Binder substitutions against a diphosphokinase

The target was 2-amino-4-hydroxy-6-hydroxymethyldihydropteridine diphosphokinase from Bacillota.

Target sequence: MTAFLGLGSNLGDRKRWLEEALRKLAGLPSTQAVRTSSVYETEPWGGVPQPQYLNVVVEVRTGLSPEELLDGALAVERALGRVRAVRWGPRTIDVDLLWMDGQERSTDRLILPHPRLVERAFVLVPLAELEPDLIVHGRSVGAWLSRLPEDARDGEVRRVGGPMLPERAGPSGLDEPIHVEHEDGGPA

Starting minibinder sequence: MPKLYQDGNDLYIAIDANSLAEFQAVNDAFEELGVTDAAWMNTEDGDVLLFLTKDADESVLEGFASSEDFVYDEDIESKYDVEALRAKADQ

Folding the sequences together gives this model.
């Protein structure tokens, strides 16, 4: 099954947290990371002062159920630094299950597709980069994106780096940076 | 190491947002001492997380003061925007 997950970070070394989350997601049982969007920088909602987010959308291929993949996403969040004892406590990384092919949920535990997917430029922009023709709630991702207010599209979400996965990670055994058109990271 | 500052019964904690060990230390201490309600914010550069527990019980204050996992730092109030954190805690 194909699934899309959103990653977001606004604490510490944001790109490092995205990279570690991606690595842990790719290590889930029966799961392979296939593509990522470019890396986007987004402004916080409502104009409240806080650090800007880096956001990326990840395409995975998985044999997990939606609930098992959700459990994997939550486990990644816990492993990468989350203060659980405090209500609405800080975390280094958000991992959101957005969509799974042929799967719908409307339970207390899981709503799938993600209930606010079609309202969020920081989700729609990177998802449209990967699958603009993907149908969610009767409209393509591209169509949902065009319905957003113009300032939400241009002023809140900027591309700041290329995709975080190589087109094909070889089994070479060398530990190399991702070769994409983004910030840094030459080959070793 | 996480940093600790006590102002009366108000307890400030600062952790490195890049350190999983410091996240774990704060989680363990909050769970052990029963802290479930703390205001928090990150610094402008995002490298430090600040927590404030207002009117903490004596057992909470003593538990943190005796912990080997925290280091007292009286400079927290001058290093960070604690006034913004106090305002958030009062909401």
């Amino acid at each position: 099954m194909t699934a899309f997950l959103g990653l977001g970070s606004n604490l510490g070394d944001r790109k490092r947290w995205l990279e570690e989350a991606l690595r842990k997601l790719a290590g889930l049982p029966s799961t392979q990371a296939v593509r990522t969007s470019s890396v986007y920088e987004t402004e916080p909602w409502g104009g409240v002062p806080q650090p800007q987010y880096l956001n990326v959308v990840v395409e995975v291929r998985t044999g997990l159920s939606p609930e098992e993949l959700l459990d994997g996403a939550l486990a990644v969040e816990r492993a990468l630094g989350r203060v659980r004892a405090v209500r609405w406590g800080p975390r280094t990384i958000d991992v959101d299950l957005l969509w799974m092919d042929g799967q719908e949920r409307s339970t207390d535990r899981l709503i799938l597709p993600h209930p606010r997917l079609v309202e969020r430029a920081f989700v729609l922009v990177p998802l449209a980069e990967l699958e603009p023709d993907l149908i969610v709630h009767g409209r393509s991702v591209g169509a949902w994106l065009s319905r957003l207010p113009e300032d939400a599209r241009d002023g809140e979400v900027r591309r700041v780096g290329g995709p975080m996965l190589p087109e094909r990670a070889g089994p070479s055994g060398l530990d190399e940076p991702i070769h994409v058109e983004h910030e840094d990271g030459g080959p070793a | 190491m996480p940093k600790l500052y006590q102002d009366g019964n108000d307890l400030y904690i600062a952790i490195d947002a890049n350190s999983l060990a410091e996240f774990q230390a704060v989680n363990d201490a909050f769970e052990e001492l029963g802290v479930t309600d703390a205001a928090w914010m990150n610094t402008e550069d995002g490298d430090v997380l600040l927590f404030l527990t207002k009117d903490a019980d004596e057992s909470v204050l003593e538990g943190f003061a005796s912990s080997e996992d925290f280091v007292y730092d009286e400079d927290i109030e001058s290093k960070y925007d604690v006034e913004a954190l106090r305002a958030k805690a009062d909401q």

All structures and effects on binding described here were computed, not measured.

D47E/L49E, placed in the starting binder, shifted predicted binding very unfavorably. No reliable complex emerged. Asp47, in a loop, had only grazed the target's Gly12, but Leu49, on a strand, had packed against target Leu11 and Pro90. A charge beside those nonpolar residues was the likelier problem.

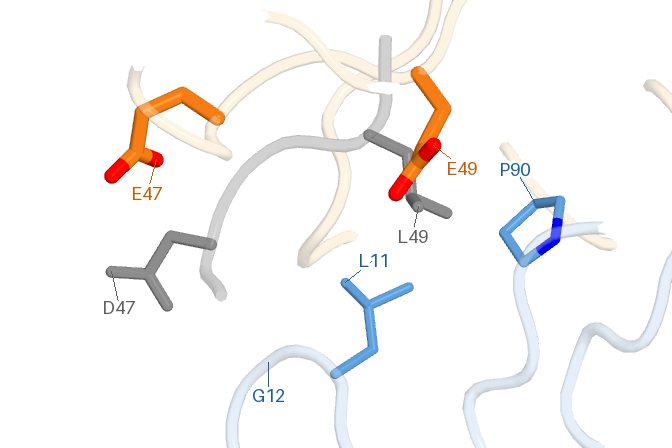
L49E and D47E with target Leu11, Gly12 and Pro90, with old side chains gray, new ones orange and target residues blue. Throughout, dashed lines are the polar contacts of just the one model drawn; the description keeps to bonds found in a majority of the models.

The model suggested that Y12F/T36E did not affect recognition of the target. Strand position 12 made no steady contact with either ring, and loop position 36 only brushed target Ala85 after the change. The starting design remained the running best.

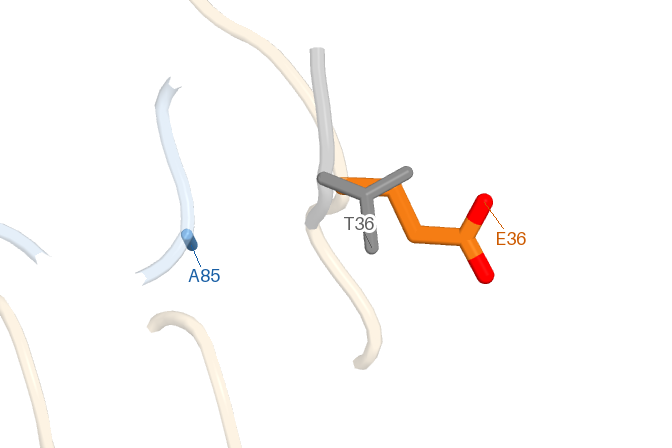
T36E with target Ala85.

As a result of L20F/F51N, predicted affinity fell sharply. The binder's helical Leu20 had rested on target Trp17 and Leu80, and its strand residue Phe51 on target Val83 and Pro90. The variant could not be placed with confidence, perhaps because of crowding at 20, lost hydrophobic surface at 51, or both.

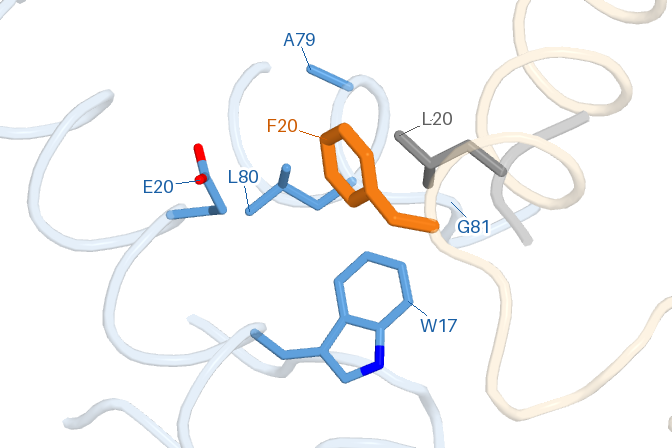
L20F with target Trp17, Leu80 and Gly81.

Predicted affinity following S19H/D47Q turned out higher, making this variant the running best. Loop position 19 had no steady contact before or after, while the light touch at 47 moved from target Gly12 to Leu11. The larger changes lay elsewhere. Binder Ala17 gained a backbone hydrogen bond to target Trp17, Val48 replaced Leu49 against target Leu11 and Pro90, and Glu31 lost its salt bridge to target Arg84. The gain may have come from this resettling.

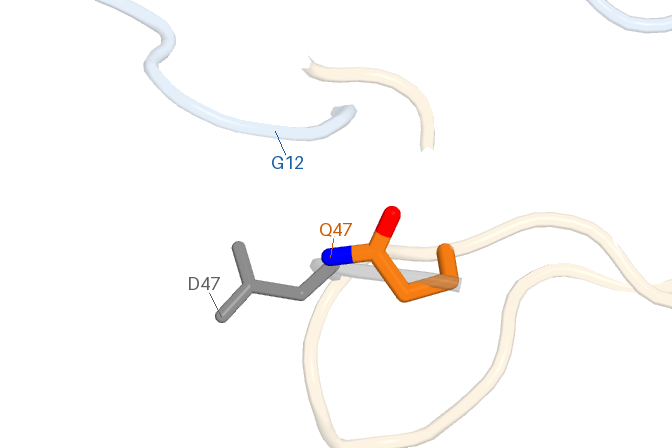
D47Q with target Gly12.

N27D/N42Q left modelled binding about where it was and was not kept. On the helix, Asp27 formed a salt bridge with target Arg84 and retained Asn27's hydrogen bond to that residue's backbone, but lost the one to Arg82. On the strand, Gln42 stayed against target Leu11, trading contact with Pro51 for a hydrogen bond to the Asn10 backbone. Gains and losses may have cancelled.

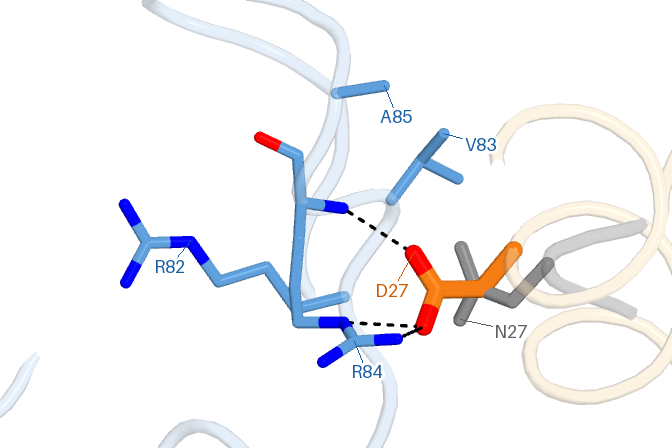
N27D with target Arg82, Val83, Arg84 and Ala85.

The model suggested that A14S/N42M greatly hindered recognition. Strand position 14 had no steady contact in either form, and Met42 packed on target Leu11 and Pro51 just as Asn42 had. Binder Phe23 lost target Arg82 while Asn27 gained Val83, but these contacts did not explain so large a drop.

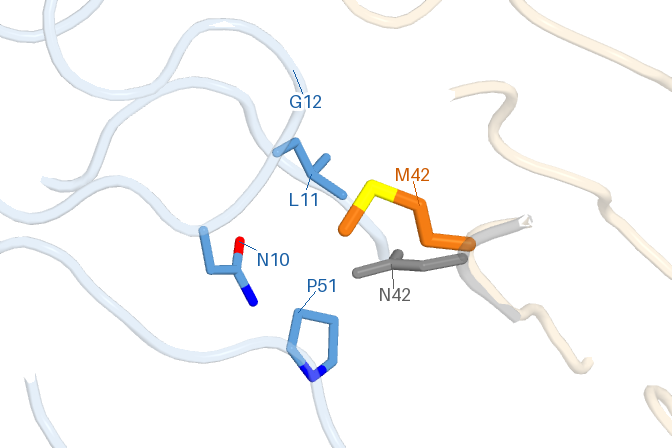
N42M with target Asn10, Leu11 and Pro51, the old binder laid onto the new pose.

With Q24D/V26L, predicted affinity increased, and both helix substitutions entered the running best. Position 24 made no steady contact either way. Leu26 packed on target Val83 as Val26 had, and its longer hydrophobic side chain may have fitted more snugly, though it was never tested alone. Binder Glu44 also gained contact with target Pro51, while Ala17 lost its hydrogen bond.

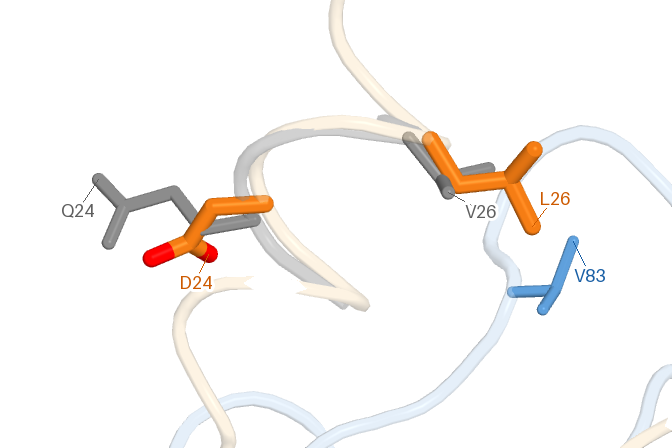
V26L and Q24D with target Val83.

Computed affinity following F23S/L26H turned out much lower. The binder's Phe23 had reached from the helix across target Gly81, Arg82, Val83 and Thr92, with Leu26 also covering Val83. The variant had no dependable binding position, plausibly because a small hydroxyl side chain and a polar ring could not replace that hydrophobic cover.

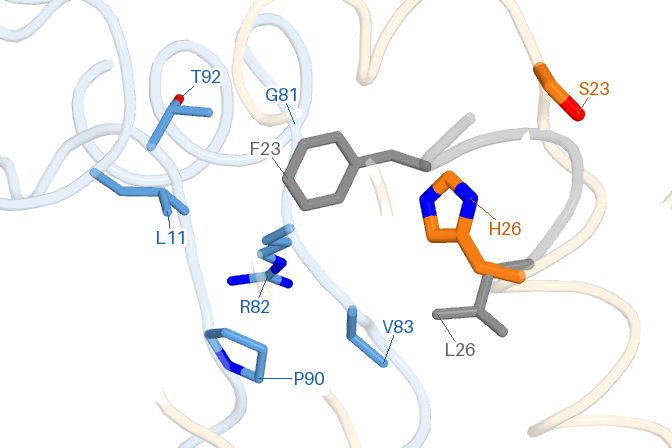
F23S and L26H with target Gly81, Arg82, Val83 and Thr92, the variant laid onto the earlier design's pose.

T36R/G46F shifted predicted binding strongly for the worse. In the binder's loops, Thr36 had skimmed target Ala85 and Val86, and Gly46 had skimmed Leu11 and Gly12. Neither replacement held a steady contact. Binder Asn42, Glu44 and Val48 also lost contacts, although Leu49 regained target Pro90. Glycine allows backbone angles that other residues resist, so phenylalanine may have distorted its loop.

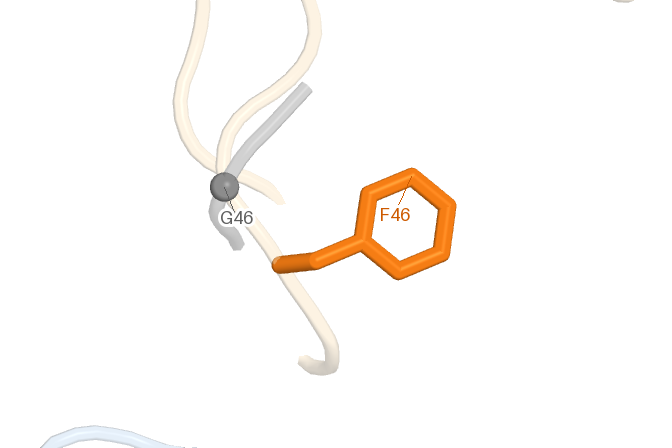
G46F, with the old binder laid onto the new pose and no target residue close enough to draw.

The model suggested that N18Y/W40Y severely hindered recognition. Binder Asn18, in a loop, had packed on target Gly12 and hydrogen-bonded to Asp13 and Arg16. Trp40, on a strand, had lain against target Gly89 and Pro90 while bonding to the Trp88 backbone. No convincing complex remained. Tyrosine was probably too bulky for the first role or unable to reproduce the indole's geometry in the second.

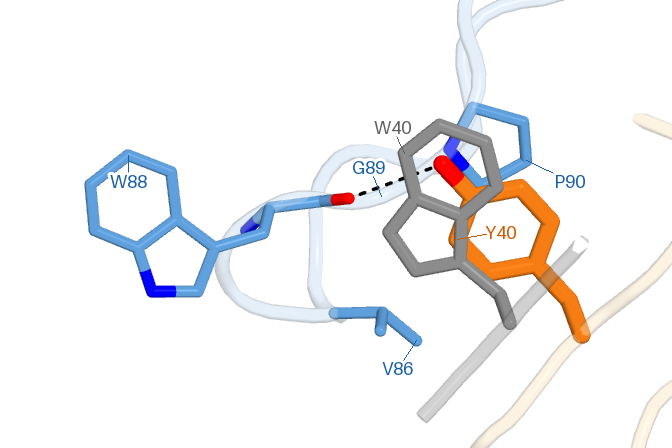
W40Y with target Trp88, Gly89 and Pro90.

As a result of F23K/E44W, expected affinity dropped steeply. Lysine replaced the binder's ring over target Gly81 to Val83, and tryptophan replaced a loop glutamate lying against target Pro51. The model could not settle on a complex. A flexible, positively charged side chain near target Arg82 seemed a poor substitute for phenylalanine, though bulk at 44 may also have mattered.

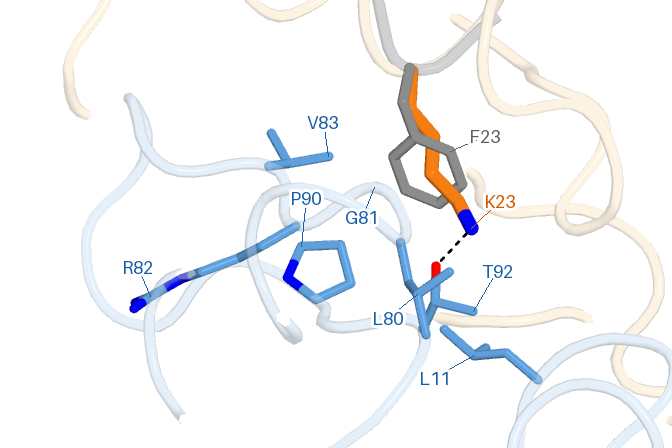
F23K with target Gly81, Arg82, Val83 and Thr92.

Predicted affinity following L4Y/L20A turned out higher, and this variant became the running best. Strand position 4 had no steady contact before or after. Ala20 kept target Leu80 but gave up Trp17, to which binder Ala17 again hydrogen-bonded. Binder Asn27 gained target Val83 and a bond to the Ala85 backbone, while Phe30, Asn42 and Glu44 each lost a contact. A smaller residue at 20 may have let the helix seat better, consistent with the earlier loss involving L20F.

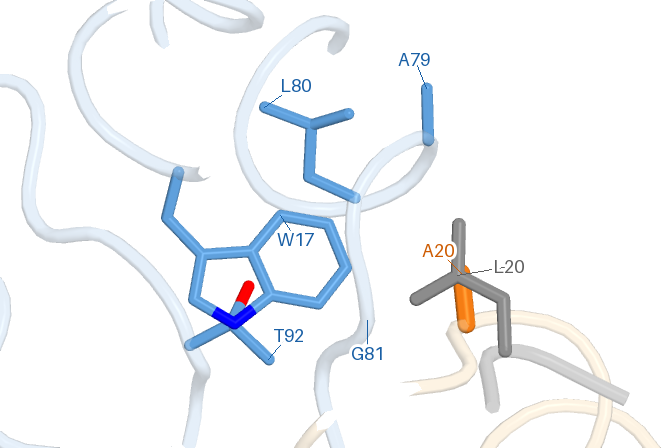
L20A with target Trp17 and Leu80.

A17P/N42W, placed in the running best, shifted modelled binding very unfavorably. The binder's loop residue Ala17 and strand residue Asn42 had both packed on target Leu11, and Ala17 had also bonded through its backbone to target Trp17. No trustworthy arrangement was found. Proline may have constrained the backbone making that bond, or tryptophan may have crowded Leu11.

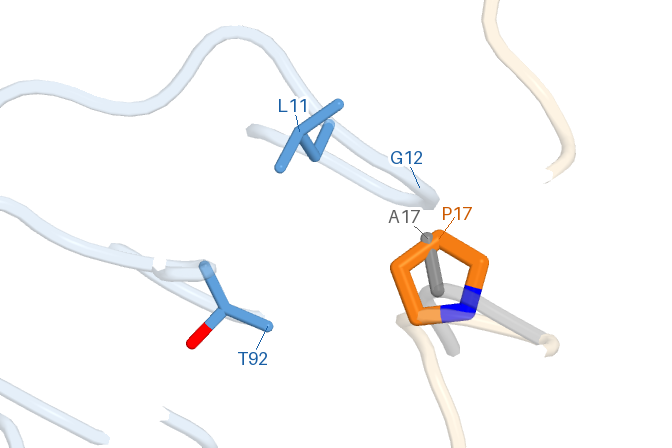
A17P with target Leu11 and Gly12, the variant laid onto the earlier design's pose.

The model suggested that F23L/V35F greatly weakened recognition. Binder Val35, in a loop, had only grazed target Ala85, whereas Phe23 had still spanned Gly81 to Val83 and Thr92. The variant's placement was uncertain. Leucine preserved hydrophobicity, so the broad, flat ring itself may have mattered, although Phe35 could also have been disruptive.

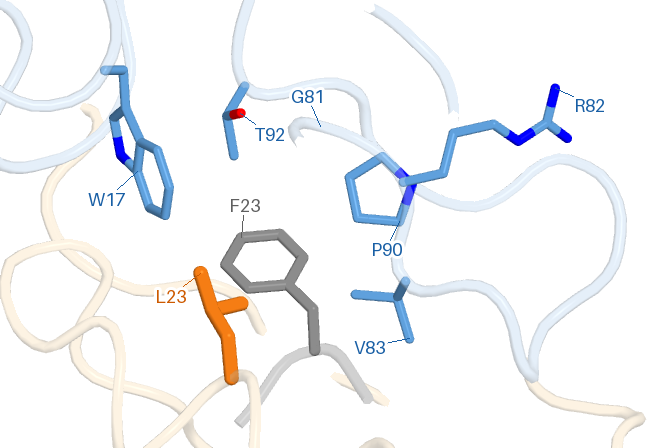
F23L with target Gly81, Arg82, Val83 and Thr92.

With E44Q/D45K, predicted affinity decreased markedly. Gln44 lost the packing that this binder loop had made on target Pro49, while Lys45 brushed target Pro51 as Asp45 had. That small change hardly explained the drop. A more positive loop might have suited the arginine-rich target poorly.

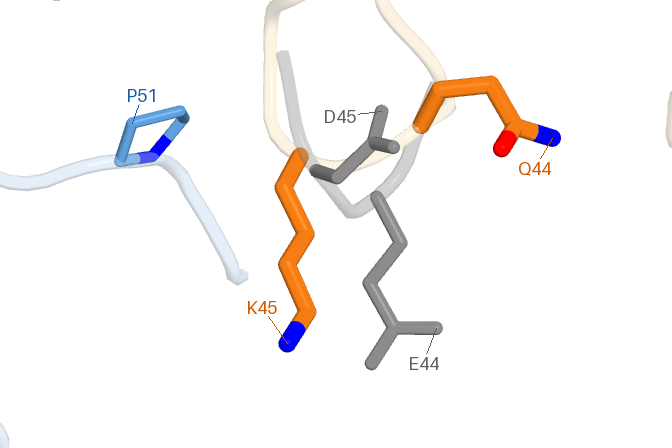
E44Q and D45K with target Pro51, the old binder laid onto the new pose.

The best design overall carried L4Y/S19H/L20A/Q24D/V26L/D47Q. It had a confidently modelled interface and was predicted to bind far better than the start.

Final sequence: MPKYYQDGNDLYIAIDANHAAEFDALNDAFEELGVTDAAWMNTEDGQVLLFLTKDADESVLEGFASSEDFVYDEDIESKYDVEALRAKADQ

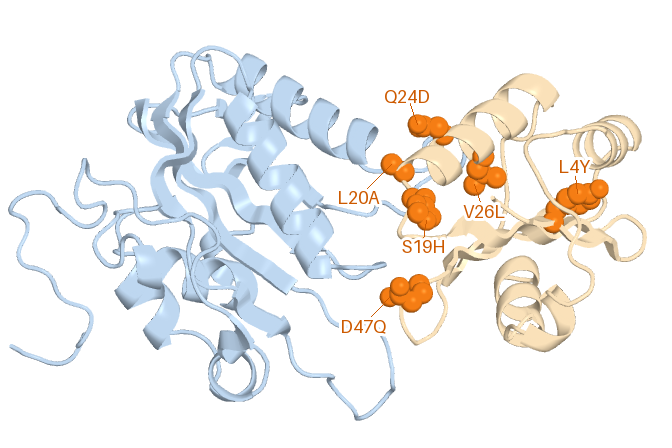
The final complex, with the target pale blue, the binder pale orange and side chains differing from the start as orange spheres.

The predictions favored hydrophobic cover on the target's loops: binder Phe23, Leu26 and Phe51 around target Val83, Phe30 on Ala85 and Val86, and Trp40, Leu49 and Phe51 around Pro90. Hydrogen bonds to the target backbone accompanied this packing, from binder Asn27 to Arg82, Arg84 and Ala85, from Asn18 to Asp13, from Trp40 to Trp88, and from Gly46 and Gln47 to Gly12. The model also favored alanine at binder positions 17 and 20, a polar amide at 42 and acidic residues at 44 and 45.

Since substitutions came in pairs, individual effects remained inferences. With that caution, the predictions argued against replacing Phe23 or Trp40, putting polar or charged residues at 26, 49 or 51, introducing proline at 17, or adding aromatic bulk at 18, 20, 42 or 46.